Scientist: The target is a DUF4376 domain-containing protein: MTQRYKIQNENTKEVLIAIGEDIEWFEAMGYTEVGEVEQAYDGRYYVAGYEPEIPDEELEARHLAEAKRERAEQVGAILVEVDGMVFDGGERAQTRMGNAIRAAEISGLSSFDWVLANDEVATVTLEQLKEAFAKSVGTMCELWPRPYERA

The starting minibinder is: GRLYIEGSIPKKHKKGKEKKPEFSKKDVKLLKKYGAINSYVEEVEEEEADEDSVYILYRYIVEVEYNPDSEEDREKIKKVVELMWEILKNQ

Structure prediction before any mutation:
Amino acid sequence: MTQRYKIQNENTKEVLIAIGEDIEWFEAMGYTEVGEVEQAYDGRYYVAGYEPEIPDEELEARHLAEAKRERAEQVGAILVEVDGMVFDGGERAQTRMGNAIRAAEISGLSSFDWVLANDEVATVTLEQLKEAFAKSVGTMCELWPRPYERA
Amino acid sequence: GRLYIEGSIPKKHKKGKEKKPEFSKKDVKLLKKYGAINSYVEEVEEEEADEDSVYILYRYIVEVEYNPDSEEDREKIKKVVELMWEILKNQ
């Protein structure tokens, strides 16, 4: 009959599984089968009640990662308004705005077509696009340090 | 008889760069010295960690052929278990 023994490491309380037929002799070797097993923060399995506590450093790292994910969502949702027009203002939109502003300054172009947040095409001036860009960057600057600030 | 010793270890990977771990040649040699006839790693499950990463739970498996009535073979199995702890600690 196939049997399973959950073997603990006496020092770490981590668990291994021994599988075989007629392995009752494990008790004679000094191993004690354990019953309840819990998975710890590190993904390893321990005897229940002995799983290591998550270290403060790891907990802080996980909280920071969560805060960064929230920031990314907020940055991706940035909208800014200039003269009744609503612009996408997330990081990708800021890159496009910056490139367009730079190109217009090089070429001397003072107005051009832009796709607004509602997918409508509007003719915008260079000054309007600069204002949209400045507002977008301003909002991002307010959001960017948030994960590192005290709650 | 036949005995399997198993331990599970999660690893975090960047998506698209997952590489299944293997027993080292040194560890395979030591395991064979103690009666192991096979040693391998299986993927058990995968869980998303974040946008760019996954956790994969791996099962390290050592198969040992032994005589259950042999005290010498039973002592070799103790060595396999201890070696498995060392292998898994370094993962």

Colleague: All structures and binding outcomes here are predictions, with no measurements behind them.

Scientist: What does R74K+K78L do to the starting binder, our reference?

Colleague: It is predicted to be neutral, so the reference stays. In the binder's second helix, K74 keeps R74's contact with target W25 but loses M29. L78 still rests against target M29 and Y31, but cannot make lysine's hydrogen bond to the M29 backbone, so that bond seems dispensable.

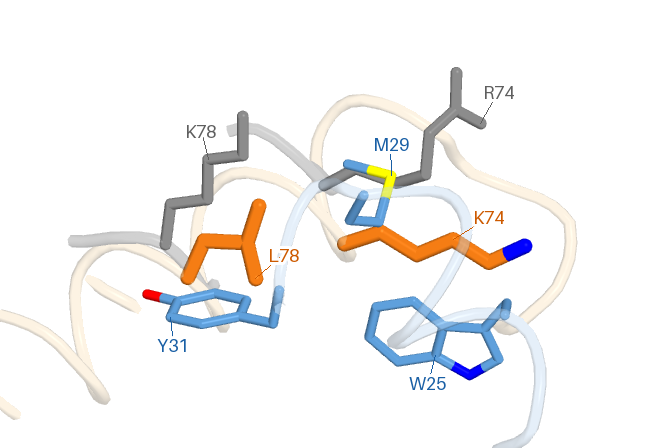
R74K+K78L beside target W25, M29 and Y31, with old side chains gray, new ones orange and target residues blue. The close-ups each come from a single predicted structure, whose polar contacts are dashed; the discussion ignores those that don't recur across predictions.

Scientist: And Y4W+W85L?

Colleague: Predicted affinity is far lower, and the binder cannot be placed reliably. In the reference, Y4 on the first strand pairs its backbone with target I19, while W85 on the second helix covers target Q8, N9, E14, V15 and L16. Leucine may be too small for that patch, though the added bulk at position 4 could also be responsible.

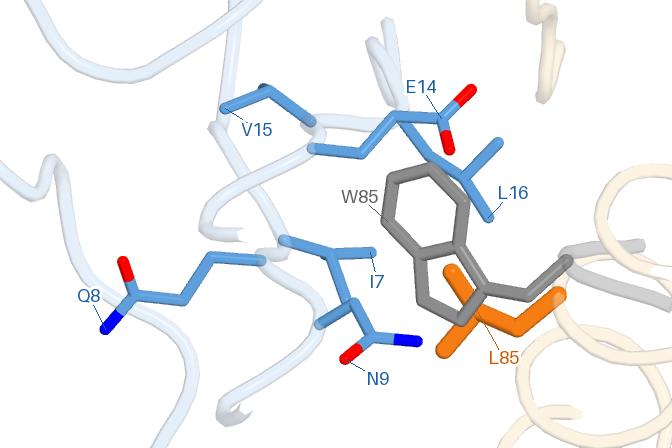
W85L with target I7, Q8, N9, E14, V15 and L16.

Scientist: How about L57F+L88I?

Colleague: That is predicted to weaken binding. On the third strand, L57 only grazes target G43 and Y45, whereas F57 sits against G43. I88 keeps the backbone hydrogen bond to target R44. Binder E6 and S8 gain hydrogen bonds, but binder I9 loses its contact with target R44. The ring may shift the first strand, although the contacts offer no clear explanation.

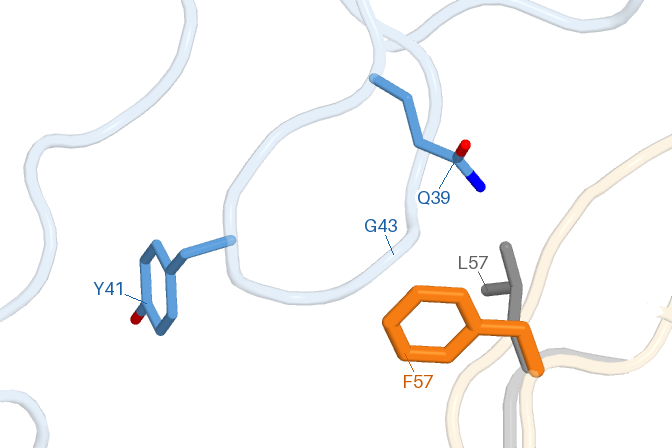
L57F near target Q39, Y41 and G43, with the old binder overlaid on the new pose.

Scientist: What happens with L3K+K78V?

Colleague: It is predicted to be severely damaging, leaving no dependable bound arrangement. Binder L3 normally lies against target F26, a nonpolar ring that probably suits a charged lysine poorly. Valine is also short and unfavorable in helices, so it may not replace K78 against target M29 and Y31 as leucine does. Either mutation could be at fault.

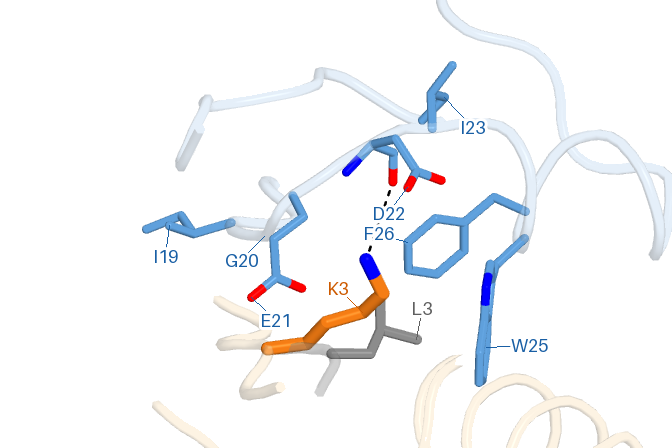
L3K with target I19 through I23, W25 and F26.

Scientist: What about E6D+G7E?

Colleague: The pair is predicted to be deleterious. D6 preserves the backbone pairing with target I17. Where G7 only brushes target L16, E7 presses against L16 and R44, but brings its negative charge close to target E14. Binder S8 also loses target Y45. Repulsion may outweigh the added packing, and aspartate is generally a poor strand former.

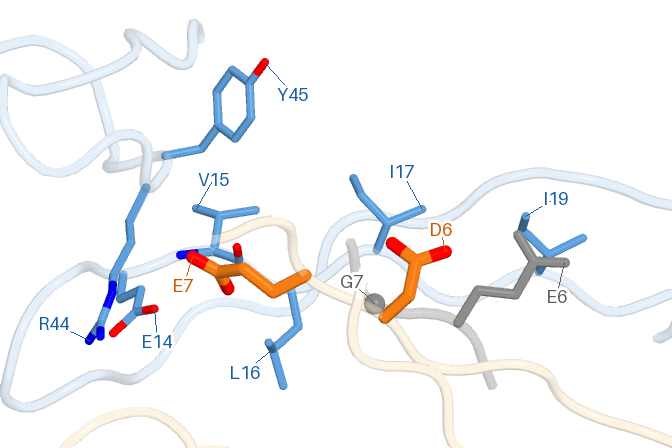
E6D+G7E among target E14, L16, I17, R44 and Y45.

Scientist: And S53D+W85F?

Colleague: This variant is predicted to strengthen binding and becomes the reference. F85 keeps all of tryptophan's partners and adds target I7. Elsewhere, binder Y66 gains a hydrogen bond to the backbone of target E21, and binder I77 meets target F26. Position 53 has no consistent target contact before or after, so a better fit of the smaller ring is the likelier cause, though neither mutation is tested alone.

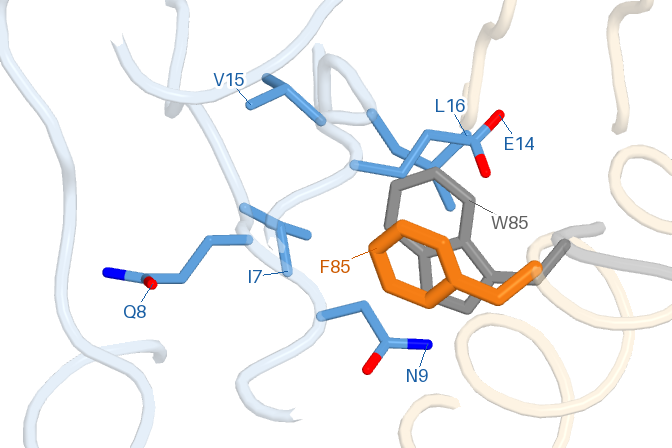
W85F with target I7, Q8, N9, E14, V15 and L16.

Scientist: How does E48Q+L88V compare with that?

Colleague: Predicted affinity is about the same, and the reference stands. Binder position 48 gives up a marginal contact with target R69, and the new contacts of binder Y66 and I77 disappear, suggesting they matter little. V88 still bonds to target R44 through its backbone, which needs no particular side chain.

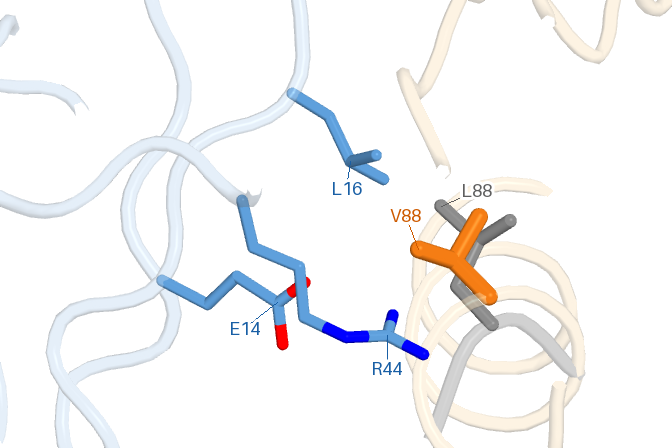
L88V near target E14, L16 and R44.

Scientist: What comes of I9V+E51R?

Colleague: It is predicted to be tolerated, but isn't carried forward. The smaller V9 leans on target R44 as isoleucine does. Reversing the charge of E51, in a binder loop, removes its salt bridge with target R71 and leaves no lasting contact. That bridge appears to contribute little, as is common when water competes for the charges.

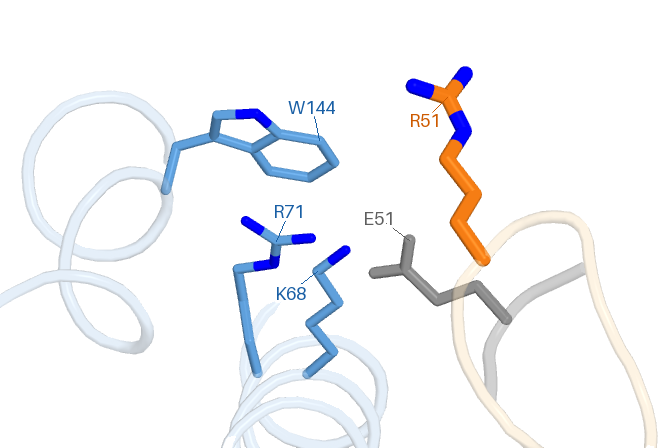
E51R with target K68, R71 and W144.

Scientist: And K78E+F85E?

Colleague: This is predicted to weaken binding drastically, and no trustworthy complex emerges. The ring that covers target I7 and L16 becomes a carboxylate, which would be costly to bury and could repel target E14. Glutamate at 78 may also be a poor substitute for lysine's long chain against target M29 and Y31.

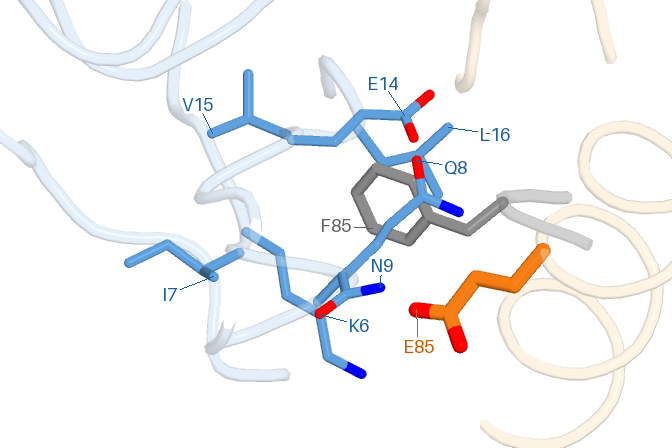
F85E with target K6 through N9 and E14 through L16.

Scientist: What does K89Q+Q91W do?

Colleague: Predicted affinity is lower. Both positions, at the binder's C-terminal end, only skim target R44 before and after, with Q89 also just reaching target N9 and T12. Binder I5 gains target L16, but binder I9, Y66 and I77 lose contacts with target R44, E21 and F26, respectively. The tryptophan finds little to cover, and the cause of the decline is unclear.

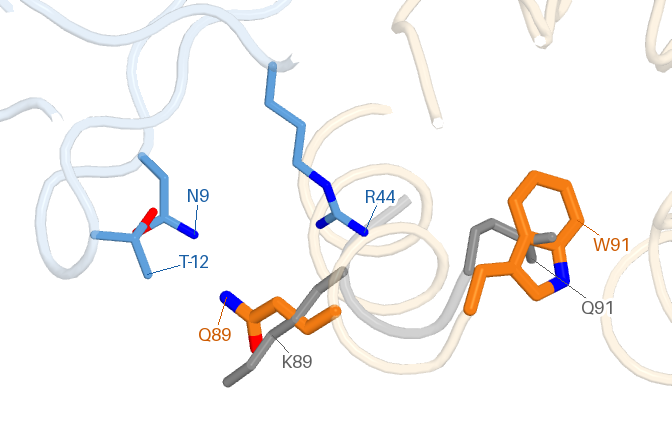
K89Q+Q91W near target N9, T12 and R44.

Scientist: How about E6V+P10T?

Colleague: It is predicted to be beneficial, making this the new reference. V6 keeps the backbone pairing with target I17. P10 rests on target D42 and G43, whereas T10 forms a backbone-to-backbone hydrogen bond with D42. Binder L3 moves from target F26 to I23, and binder Y4 and I5 gain packing on target I19 and L16, although binder Y66 and I77 lose target E21 and F26. Valine and threonine both favor strands, and threonine has the backbone NH that proline lacks, so together they plausibly improve the pairing.

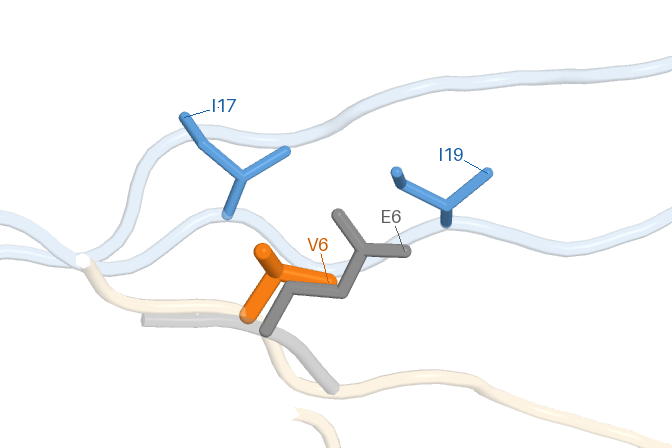
E6V beside target I17 and I19.

Scientist: And L3Y+V6P on top of that?

Colleague: That variant is predicted to be damaging. Y3 lies against target G20 and W25 instead of I23. P6 touches target I17 but loses the backbone hydrogen bond, while binder Y4 and I5 lose packing on target I19 and A18. Proline probably disrupts the strand pairing, though tyrosine may contribute.

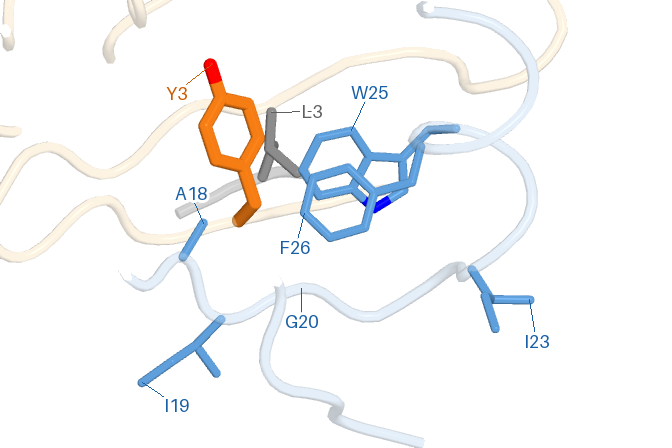
L3Y with target A18, I19, G20, I23, W25 and F26.

Scientist: What about E48D+A49N?

Colleague: The effect is predicted to be neutral, so the reference is kept. On the second strand, D48 gains a backbone hydrogen bond to target R69, while N49 retains its own and reaches target A65. Meanwhile, binder Y4 loses packing on target I19, and binder Y55 loses its hydrogen bond to target R62. The gains and losses may cancel.

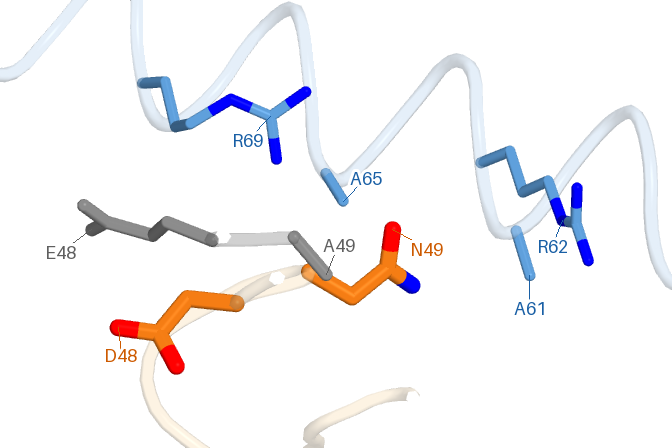
E48D+A49N beside target A61, R62, A65 and R69.

Scientist: How does E51R+L88F fare?

Colleague: Predicted affinity hardly changes, and neither mutation is retained. R51 again gives up the salt bridge to target R71, this time just brushing target W144. F88 maintains the backbone bond to target R44, and its ring adds no evident packing.

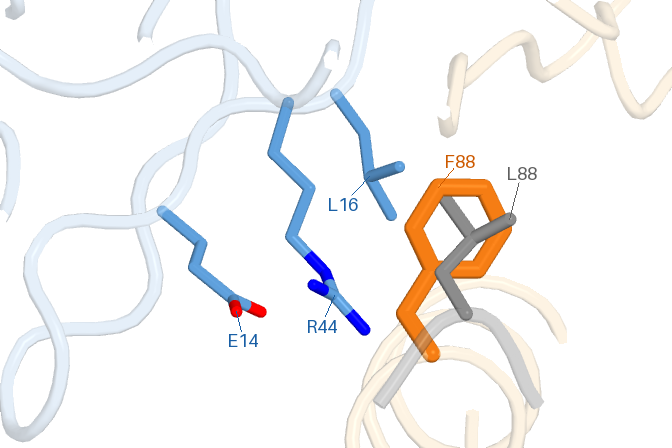
L88F near target E14, L16 and R44.

Scientist: And Y4V+Y66N?

Colleague: Together they are predicted to be tolerated, without displacing the reference. V4 preserves both pairing and packing with target I19, so a ring seems unnecessary there. N66, on the third strand, no longer packs against target W25, but still hydrogen-bonds to it and adds bonds to the backbone of target E21 and D22, perhaps compensating. Binder M84 also loses target L16.

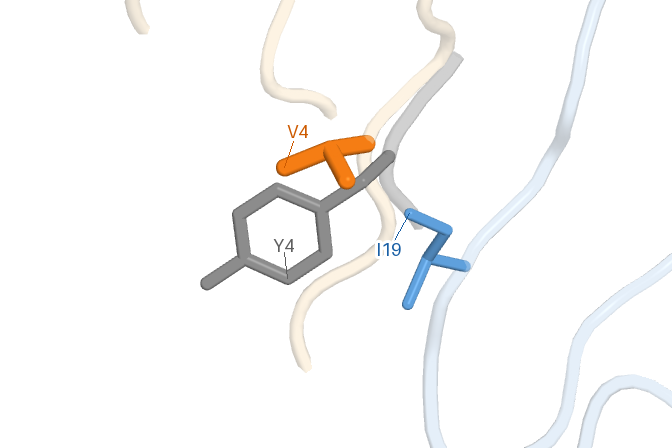
Y4V beside target I19.

Scientist: What happens with R2K+V6E?

Colleague: It is predicted to be neutral, leaving the reference in place. Binder position 2 stays at the fringe of target I19, G20 and E21. E6 keeps the pairing with target I17 and also contacts I19. Since glutamate returns without evident cost, P10T may explain more of the earlier gain than E6V, although R2K clouds the comparison.

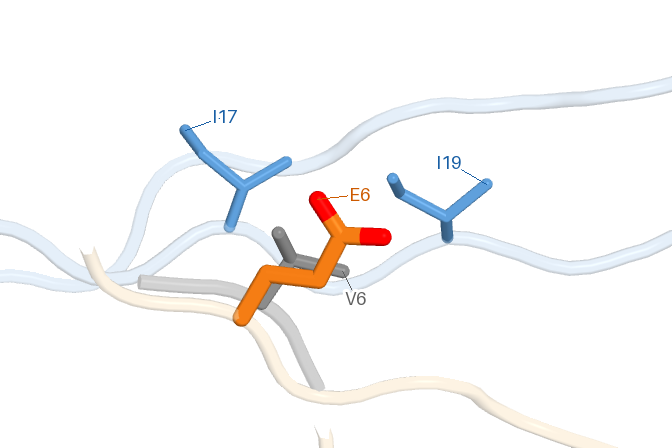
V6E beside target I17 and I19.

Scientist: And T10W+F85S?

Colleague: The pair is predicted to be deleterious. W10 keeps the backbone bond to target D42 and adds packing on D42 and G43. S85, however, scarcely reaches target L16 and abandons I7, Q8, N9 and E14. Vacating that patch is the likelier cause, though contacts along the binder's first strand shift too.

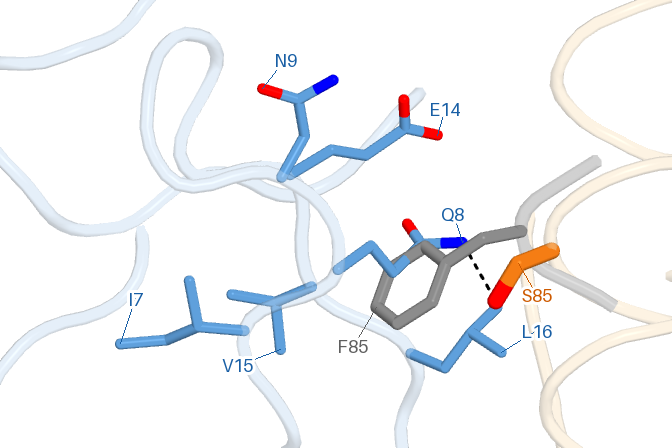
F85S with target I7, Q8, N9, E14, V15 and L16.

Scientist: Which design comes out best overall?

Colleague: The one carrying E6V+P10T+S53D+W85F, whose predicted affinity is far higher than the starting binder's: GRLYIVGSITKKHKKGKEKKPEFSKKDVKLLKKYGAINSYVEEVEEEEADEDDVYILYRYIVEVEYNPDSEEDREKIKKVVELMFEILKNQ

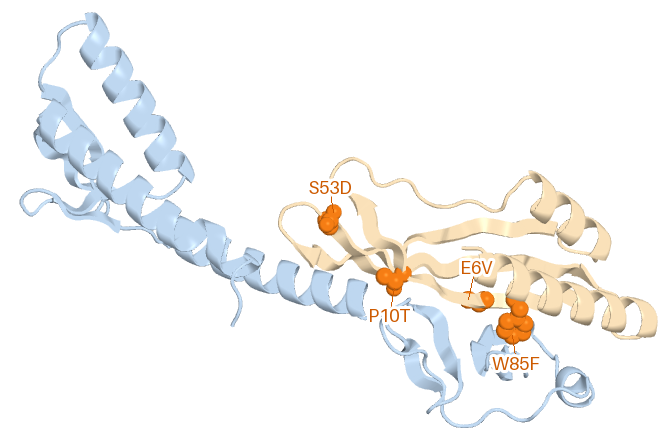
The final complex, with the target pale blue, the binder pale orange and side chains that differ from the start as orange spheres.

Scientist: So what does this target want from a binder?

Colleague: The predictions favor a first strand whose backbone pairs with target I19, I17 and D42 through binder positions 4, 6 and 10. Strand-friendly residues suit these: tyrosine or valine at 4, valine or glutamate at 6, and threonine at 10. Nonpolar binder L3 and I5 cover target I23, L16 and A18.

On the second helix, they favor an aromatic ring at 85, with phenylalanine in the best design, against target I7, Q8, N9, E14 and L16. Binder positions 74, 77 and 78 supply long or nonpolar side chains for target W25 and M29, and position 66 supplies a hydrogen bond to W25. Position 88 bonds through its backbone, and the salt bridge at 51 looks optional.

Because the mutations come in pairs, individual blame is inferred. Still, the predictions disfavor proline in the pairing strand, lysine at 3, small or charged residues at 85, and negative charge near target E14.